This site asks an antibody to handle two kinds of chemistry at once. One part is a loop near the target's N-terminus, where exposed backbone and polar side chains alternate with greasy ones. The other is a largely helical surface with aromatic rings set among charged residues. A binder has to cover the nonpolar parts without leaving polar groups unsatisfied.

The target is a DnaA N-terminal domain-containing protein from Dinoroseobacter: MATRMGQGAEVPQSNVVPLRPVPEVSRAGGLWPQVQLQLRDSYPAQFATWFSKLEEVDLEGGCLTLAAPSAFVAATVMRDFEGLLVSAARQVEPSIHRVVLQKP

The starting binder is an antibody Fv: VH: QVQLVQSGAEVKKPGSSVKVSCKASGGSIGDYLISWVRQAPGQGLEWMGWIFRLLDKVNYAQKFQGRVIITADESSNTAYMELNSLKSEDTAVYYCAKYDQDFFLVDTPSLDEDAVIWGQGTMVTVSS VL: DIVLTQTPLSLPVSLGDQASISCRSSQSLVDKYGVNWLHWYLQKPGQSPKLLIYKASNRASGVPDRFSGSGSGTDFTLKISRVEAEDLGVYFCSQLQFLKSGTFGAGTKLELK

Computed backbone of the complex, before any changes:
Amino acid sequence: MATRMGQGAEVPQSNVVPLRPVPEVSRAGGLWPQVQLQLRDSYPAQFATWFSKLEEVDLEGGCLTLAAPSAFVAATVMRDFEGLLVSAARQVEPSIHRVVLQKP
Amino acid sequence: QVQLVQSGAEVKKPGSSVKVSCKASGGSIGDYLISWVRQAPGQGLEWMGWIFRLLDKVNYAQKFQGRVIITADESSNTAYMELNSLKSEDTAVYYCAKYDQDFFLVDTPSLDEDAVIWGQGTMVTVSS
Amino acid sequence: DIVLTQTPLSLPVSLGDQASISCRSSQSLVDKYGVNWLHWYLQKPGQSPKLLIYKASNRASGVPDRFSGSGSGTDFTLKISRVEAEDLGVYFCSQLQFLKSGTFGAGTKLELK
């Protein structure tokens, strides 16, 4: 059963297999790569499916803006994972209080 | 107006393999969930699996696990279904069907008329 | 594994009749957002299946309003208020949820008496 925080909205069935290995996270530093490392450690399935596909756009006034590869990805992530993303981002940068997804 | 055009009919021997293609036009194959479904003569529809390249996922029906391989090649805009170790009971029409990403949104927006499109089917006959 | 059981398997009608087809799922198809992931397809003779109803009750584009879908959870119904000749064929219920295995019912053949 999913909870509001810390659990993904969709848990793939066991016969759903990834086409690719879990993507690497850049070691260049910066905010979003550090957040991605935490997400990968804590939520590897959700990271492989969703969070690995997001790119940092901007951080202004405690609002982290990420880009998604499609409107579908943006809508799904915001509906199901917004709280999880905010929580992970705040562990890296405590001034963050909001995460938003930019459509392509 | 997305269209799916499948490869032509095939006659195969038991123990061989078949690879059916499904070429998309009017849209990018990598943006869709592509489902493969078969229908034995006079029988119902049987789901085989799907591929969703946007999310890099594939799913196989338990019955076909280990015998079916579903792939997609974005450069040729074509999805493929390969069925190995063919048996006479694999004689069927094989369909591909595409589903737009919007189909899976939990809000129930009005879907475009081509949100769900099926290919014309590919007859595969397995006989000794 | 989700099993969809359609009844009846054959439904003889006269043109102008009301028709009703049942689909029962072995597991609930409603998600935590209240969406029922049950769909209906029509396959006319010699043709590929076409989507008729999606998410239990939404008519696909171009589907006449004489078709209606209803139900929730495990029990679903497709109704045709006045059967026309173009409606003849085999009706399949189908379950397909995001990132899950799909399933089809065995089909219901709508045919003339």

Binder residues are marked HC (heavy chain) or LC (light chain) and numbered sequentially along each chain; unmarked residues belong to the target. Every structure and outcome here is computed, and none comes from an assay.

## Variant 1: HC I51R

The HC I51R variant is predicted to lose affinity. HC Ile51, in CDR-H2, rests against Leu19, while the arginine version cannot be placed reliably on the target. A long, charged side chain is probably a poor partner for that leucine. The starting sequence remains the working design.

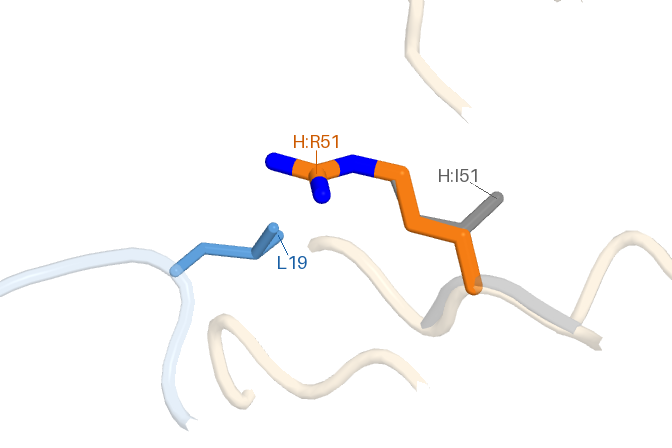
HC I51R beside Leu19, overlaid on the earlier pose, with the old side chain gray, the new one orange and the target blue. Dashes in these pictures mark polar contacts in a single prediction; the text counts only contacts that most of the models share.

## Variant 2: HC L54K, HC D107E, LC K100E

If we introduce these substitutions, we can expect looser binding. In the working design, HC Leu54 lies against Val73, HC Asp107 forms a salt bridge with Arg79, and LC Lys100 contacts Gln13. The variant has no dependable pose. Putting lysine against valine may be costly, but the substitutions cannot be judged separately.

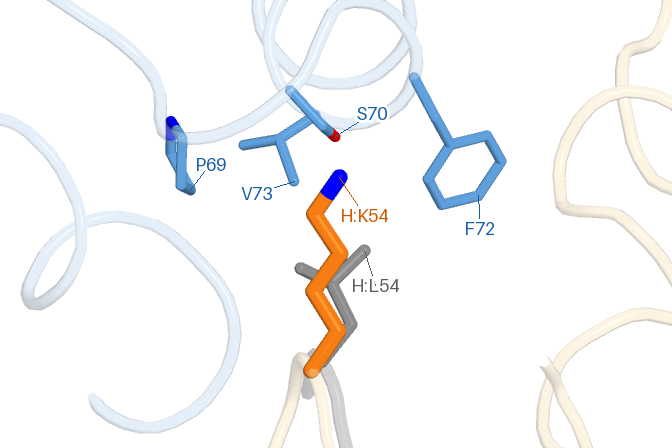
HC L54K overlaid on the earlier pose, near Pro69, Ser70, Phe72 and Val73.

## Variant 3: HC D56P, HC K57R, HC L105I

With these substitutions, the complex is predicted to form less readily. HC Asp56 pairs its backbone with Leu19 and its charge with Arg20, HC Lys57 contacts Val16 and Thr49, and HC Leu105 meets Phe72. The new arrangement is uncertain. Proline lacks both the charge and a backbone NH, making it a plausible but unproven culprit.

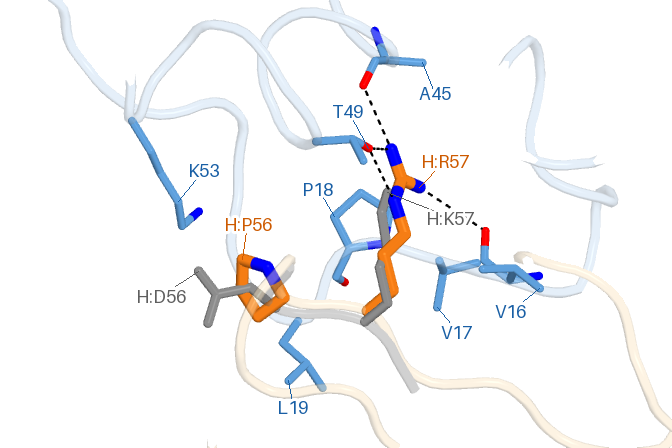
HC K57R and HC D56P with Val16, Leu19, Thr49 and Lys53.

## Variant 4: HC D56G

Carrying HC D56G, the modelled complex appears less stable than the working design. No reliable pose emerges. Glycine can still make backbone hydrogen bonds, but it offers Arg20 neither a charge nor a side chain to lean on, and it may also loosen CDR-H2.

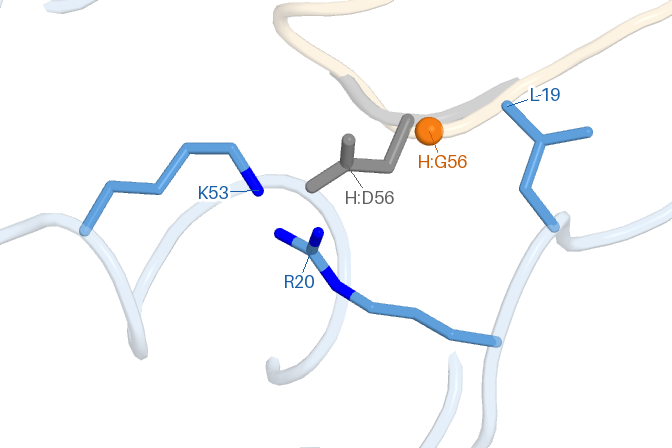
HC D56G with Leu19, Arg20 and Lys53.

## Variant 5: HC D56V, HC V58W, HC N59I

This variant behaves as a compromised binder in the prediction. The original residues follow the target's loop: HC Asp56 bonds to Leu19 and Arg20, HC Val58 pairs backbones with Val17, and HC Asn59 hydrogen-bonds to Asn15. The variant's placement is unresolved, perhaps because it removes polar partners and adds bulk along a closely fitted stretch.

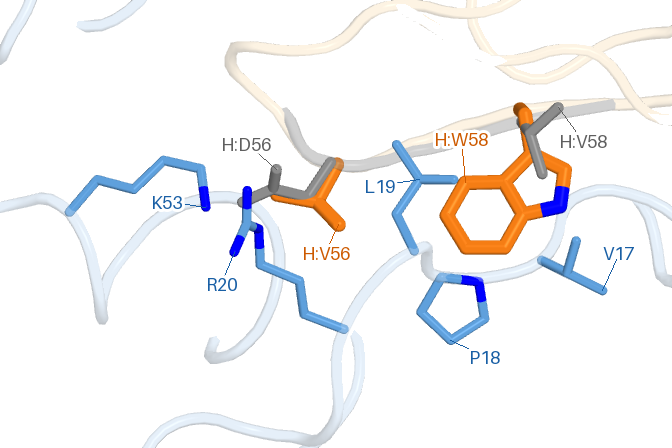
HC V58W and HC D56V overlaid on the earlier pose, beside Val17, Leu19 and Arg20.

## Variant 6: HC K57L

The HC K57L variant gains a great deal of predicted affinity. The CDR-H2 lysine lies against Val16 and Thr49 and hydrogen-bonds to the threonine, whereas leucine keeps only the Val16 contact. The likely explanation is that a nonpolar side chain suits the valine and avoids partly burying a charge, which outweighs the lost hydrogen bond.

Elsewhere, HC Asp56 closes against Leu19, LC Leu99 pairs backbones with Gln13, and LC Tyr33 bonds to the Arg79 backbone, while HC Leu55 leaves Thr49. This becomes the working design.

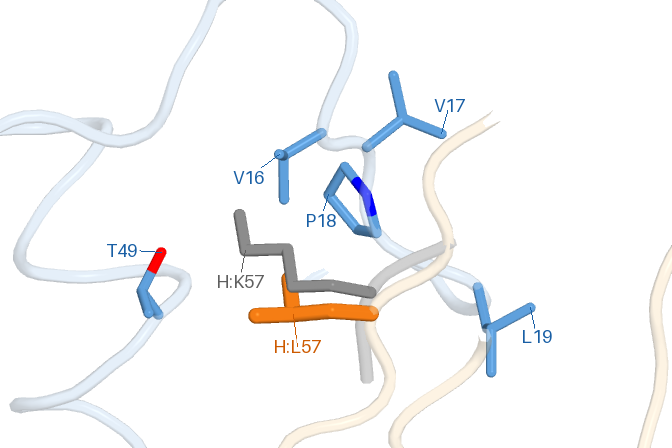
HC K57L with Val16, Val17, Leu19 and Thr49.

## Variant 7: LC Q27L, LC F98L, LC K100Q

If we introduce this set, the prediction is tighter binding. LC position 27 has no lasting target contact with either residue. In CDR-L3, LC Leu98 meets Trp50 and Phe72 just as the phenylalanine does, and LC Gln100 grazes Val11 and Gln13 where the lysine grazes only Gln13.

HC Phe52 and HC Leu54 pick up contacts with Phe72 and Val73 respectively, while HC Asp56 loses its packing with Leu19 and LC Leu99 loses Trp50. The smaller leucine may let the helical surface seat better, but no substitution is isolated. All three carry forward into the working design.

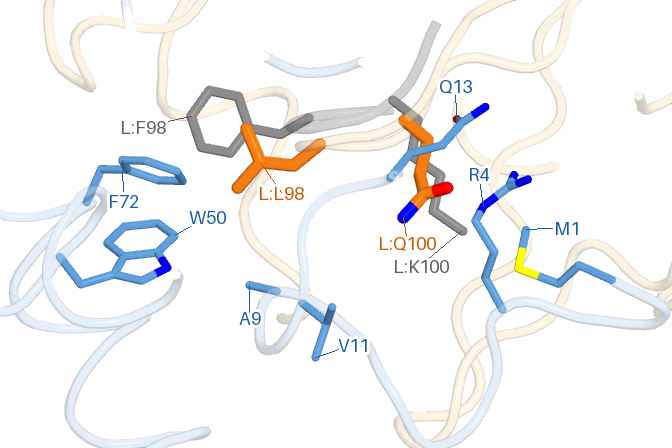
LC F98L and LC K100Q with Val11, Gln13, Trp50 and Phe72.

## Variant 8: HC L55G, HC N59R, LC K32Y

If the binder undergoes these substitutions, its complex is expected to form much less readily. HC Leu55 sits against Trp50 and Lys53, HC Asn59 bonds to Asn15, and LC Lys32 touches Gly6. The variant gives no trustworthy pose. Glycine would strip away the nonpolar cover on Trp50, though the other substitutions may contribute.

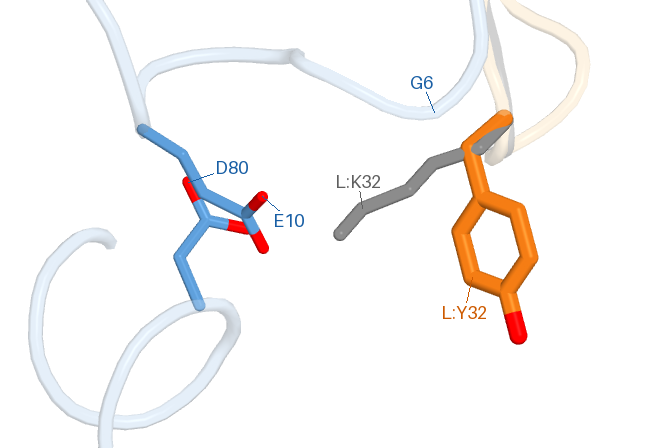
LC K32Y overlaid on the earlier pose, near Gly6, Glu10 and Asp80.

## Variant 9: LC L99F

Carrying LC L99F, the modelled complex appears about as stable as the working design. Phenylalanine keeps the Pro12 contact and reaches Trp50, but the backbone bond to Gln13 drops out. LC Leu98 loses Trp50 and Phe72, and a salt bridge from HC Asp56 to Lys53 replaces HC Leu55's packing there. Gains and losses seem to cancel, and the leucine stays.

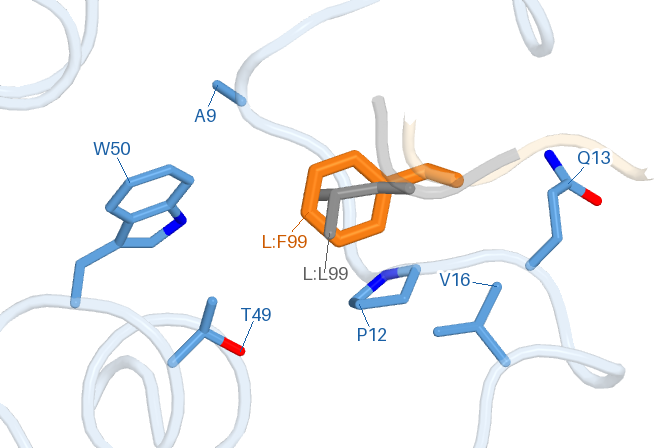
LC L99F with Pro12, Gln13 and Trp50.

## Variant 10: HC L55Y, LC Y33K, LC Q97G

This variant is predicted to behave as a severely compromised binder. It alters HC Leu55 at Trp50, removes the LC Tyr33 ring that lies along Arg79 and hydrogen-bonds to Asp80, and trims LC Gln97, which only brushes Arg4. With no dependable pose, crowding at Trp50 and loss of the CDR-L1 tyrosine are both possible causes.

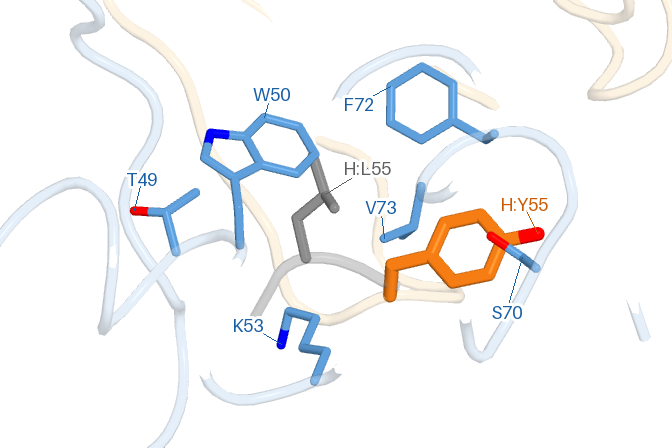
HC L55Y with Trp50, Lys53, Phe72 and Val73.

## Variant 11: HC D56E

The HC D56E variant loses predicted affinity. Glutamate preserves both the backbone bond to Leu19 and the salt bridge to Arg20, but no longer nestles against the arginine. The extra methylene apparently spoils the fit, so charge alone seems insufficient.

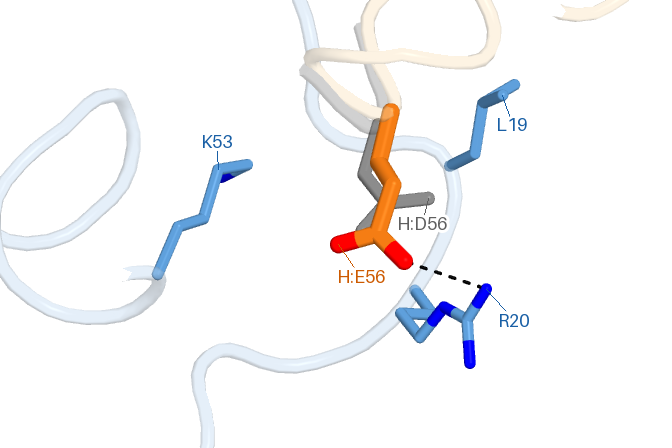
HC D56E with Leu19, Arg20 and Lys53.

## Variant 12: HC L55S, HC F104H, LC K32L

If we introduce these substitutions, we can expect much looser binding. The pose shifts, with HC Ser55 bonding to Ser70 in place of the leucine's contacts with Trp50 and Lys53. HC His104 still meets Phe72, and LC Leu32 skims Met78 and Arg79 instead of touching Gly6.

HC Leu54 slides from Val73 to Ser70, and the hydrogen bonds from HC Asn59 to Asn15 and HC Gln101 to Ser70 disappear. New contacts with Lys53 and Thr49 do not appear to compensate. Losing the leucine at Trp50 could drive the shift, although this variant cannot establish that.

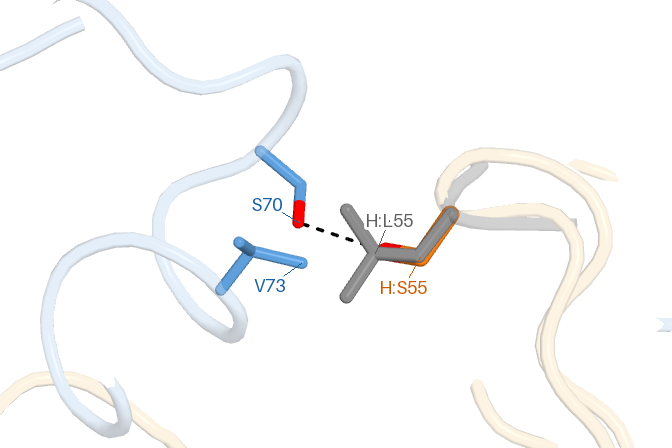
HC L55S near Ser70 and Val73, with the old binder overlaid on the new pose.

## Variant 13: HC N59L

If the binder undergoes HC N59L, its complex is predicted to form less readily. Leucine still touches Asn15 and Val16, but cannot reproduce the asparagine's hydrogen bond to Asn15. LC Ser101 loses its bond to Asn15 too, suggesting that the amide supports a small polar network spanning both chains.

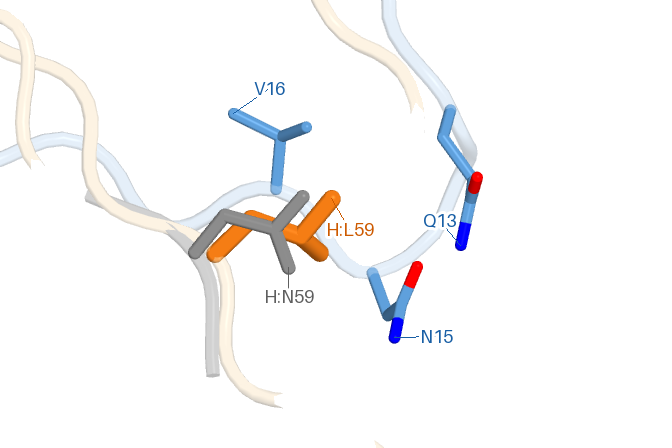
HC N59L with Gln13, Asn15 and Val16.

## Variant 14: HC D56Q

Carrying HC D56Q, the computed complex appears less stable than the working design. The backbone bond to Leu19 survives and LC Leu99 gains a contact with Thr49, but the salt bridge and packing at Arg20 give way to a neutral hydrogen bond. Taken with the glycine and glutamate variants, this suggests a need for both negative charge and short reach.

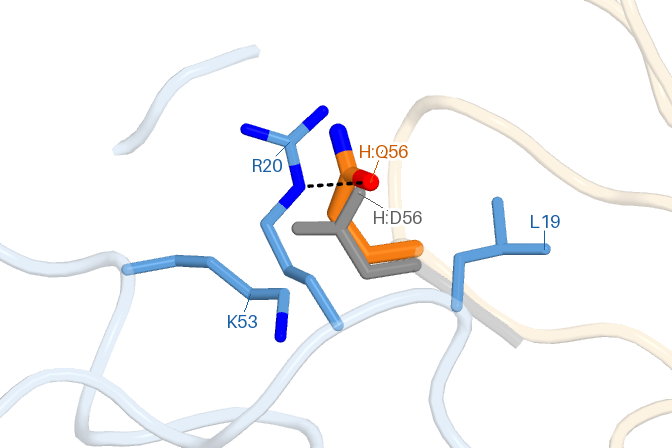
HC D56Q with Leu19, Arg20 and Lys53.

## Variant 15: LC S28K

Variant LC S28K is predicted to bind about as well as the working design. The CDR-L1 serine only grazes Thr3, and lysine makes no persistent contact, though LC Asp31 gains one with Gln7. This peripheral position probably contributes little, and the serine stays.

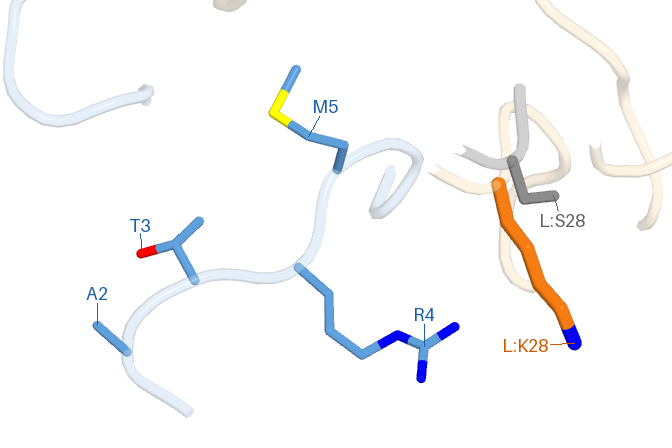
LC S28K with Ala2, Thr3, Arg4 and Met5.

## Variant 16: HC L55V

The HC L55V variant loses a great deal of predicted affinity. Leucine reaches Trp50 and Lys53 and bonds to the latter through the backbone, while the valine version has no reliable pose. Valine is also nonpolar, but shorter and branched nearer the backbone, so shape probably matters here. That fits the large losses in the variants containing glycine, tyrosine or serine at this position.

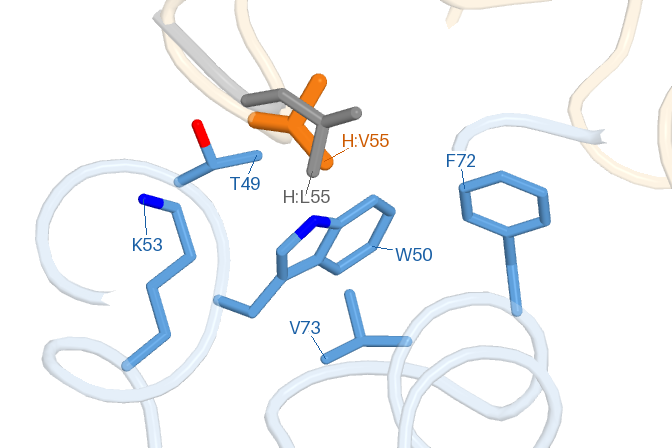
HC L55V with Thr49, Trp50, Lys53 and Phe72.

## What the predictions favor

The best design overall is variant 7, which combines HC K57L with LC Q27L, LC F98L and LC K100Q: VH: QVQLVQSGAEVKKPGSSVKVSCKASGGSIGDYLISWVRQAPGQGLEWMGWIFRLLDLVNYAQKFQGRVIITADESSNTAYMELNSLKSEDTAVYYCAKYDQDFFLVDTPSLDEDAVIWGQGTMVTVSS VL: DIVLTQTPLSLPVSLGDQASISCRSSLSLVDKYGVNWLHWYLQKPGQSPKLLIYKASNRASGVPDRFSGSGSGTDFTLKISRVEAEDLGVYFCSQLQLLQSGTFGAGTKLELK

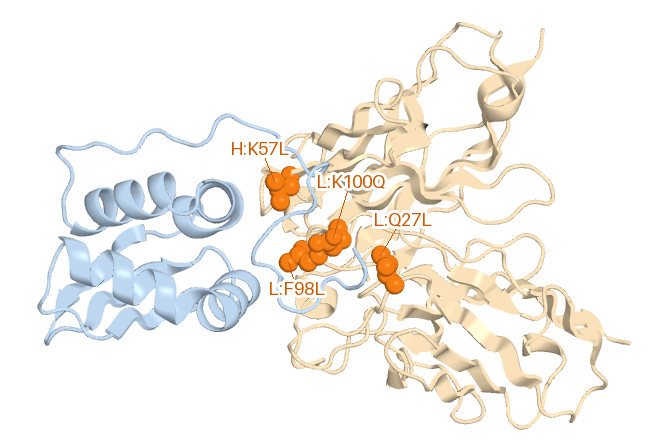
The final complex, with the target pale blue, the binder pale orange and the substituted side chains as orange spheres.

Its predicted binding is far better than the starting design's, though its modelled interface is only moderately certain.

CDR-H2 carries much of that interface, pairing backbones with Val17 and Leu19. The predictions favor a nonpolar HC Ile51 against Leu19, leucine's shape at HC 55 against Trp50, and a short acidic HC Asp56 for Arg20. They also favor leucine over lysine at HC 57 beside Val16, and a hydrogen-bonding HC Asn59 for Asn15.

Phe72 is surrounded by HC Phe52, HC Leu54, HC Phe104, HC Leu105 and LC Leu98, while LC Tyr33 meets Arg79 and Asp80. These look worth keeping, though none is tested alone. LC 28 and LC 99 each tolerate the replacement tried. The changes to avoid are putting charge against the loop's nonpolar residues, resizing HC Leu55 or HC Asp56, and removing the polar partners of Asn15 and Arg20.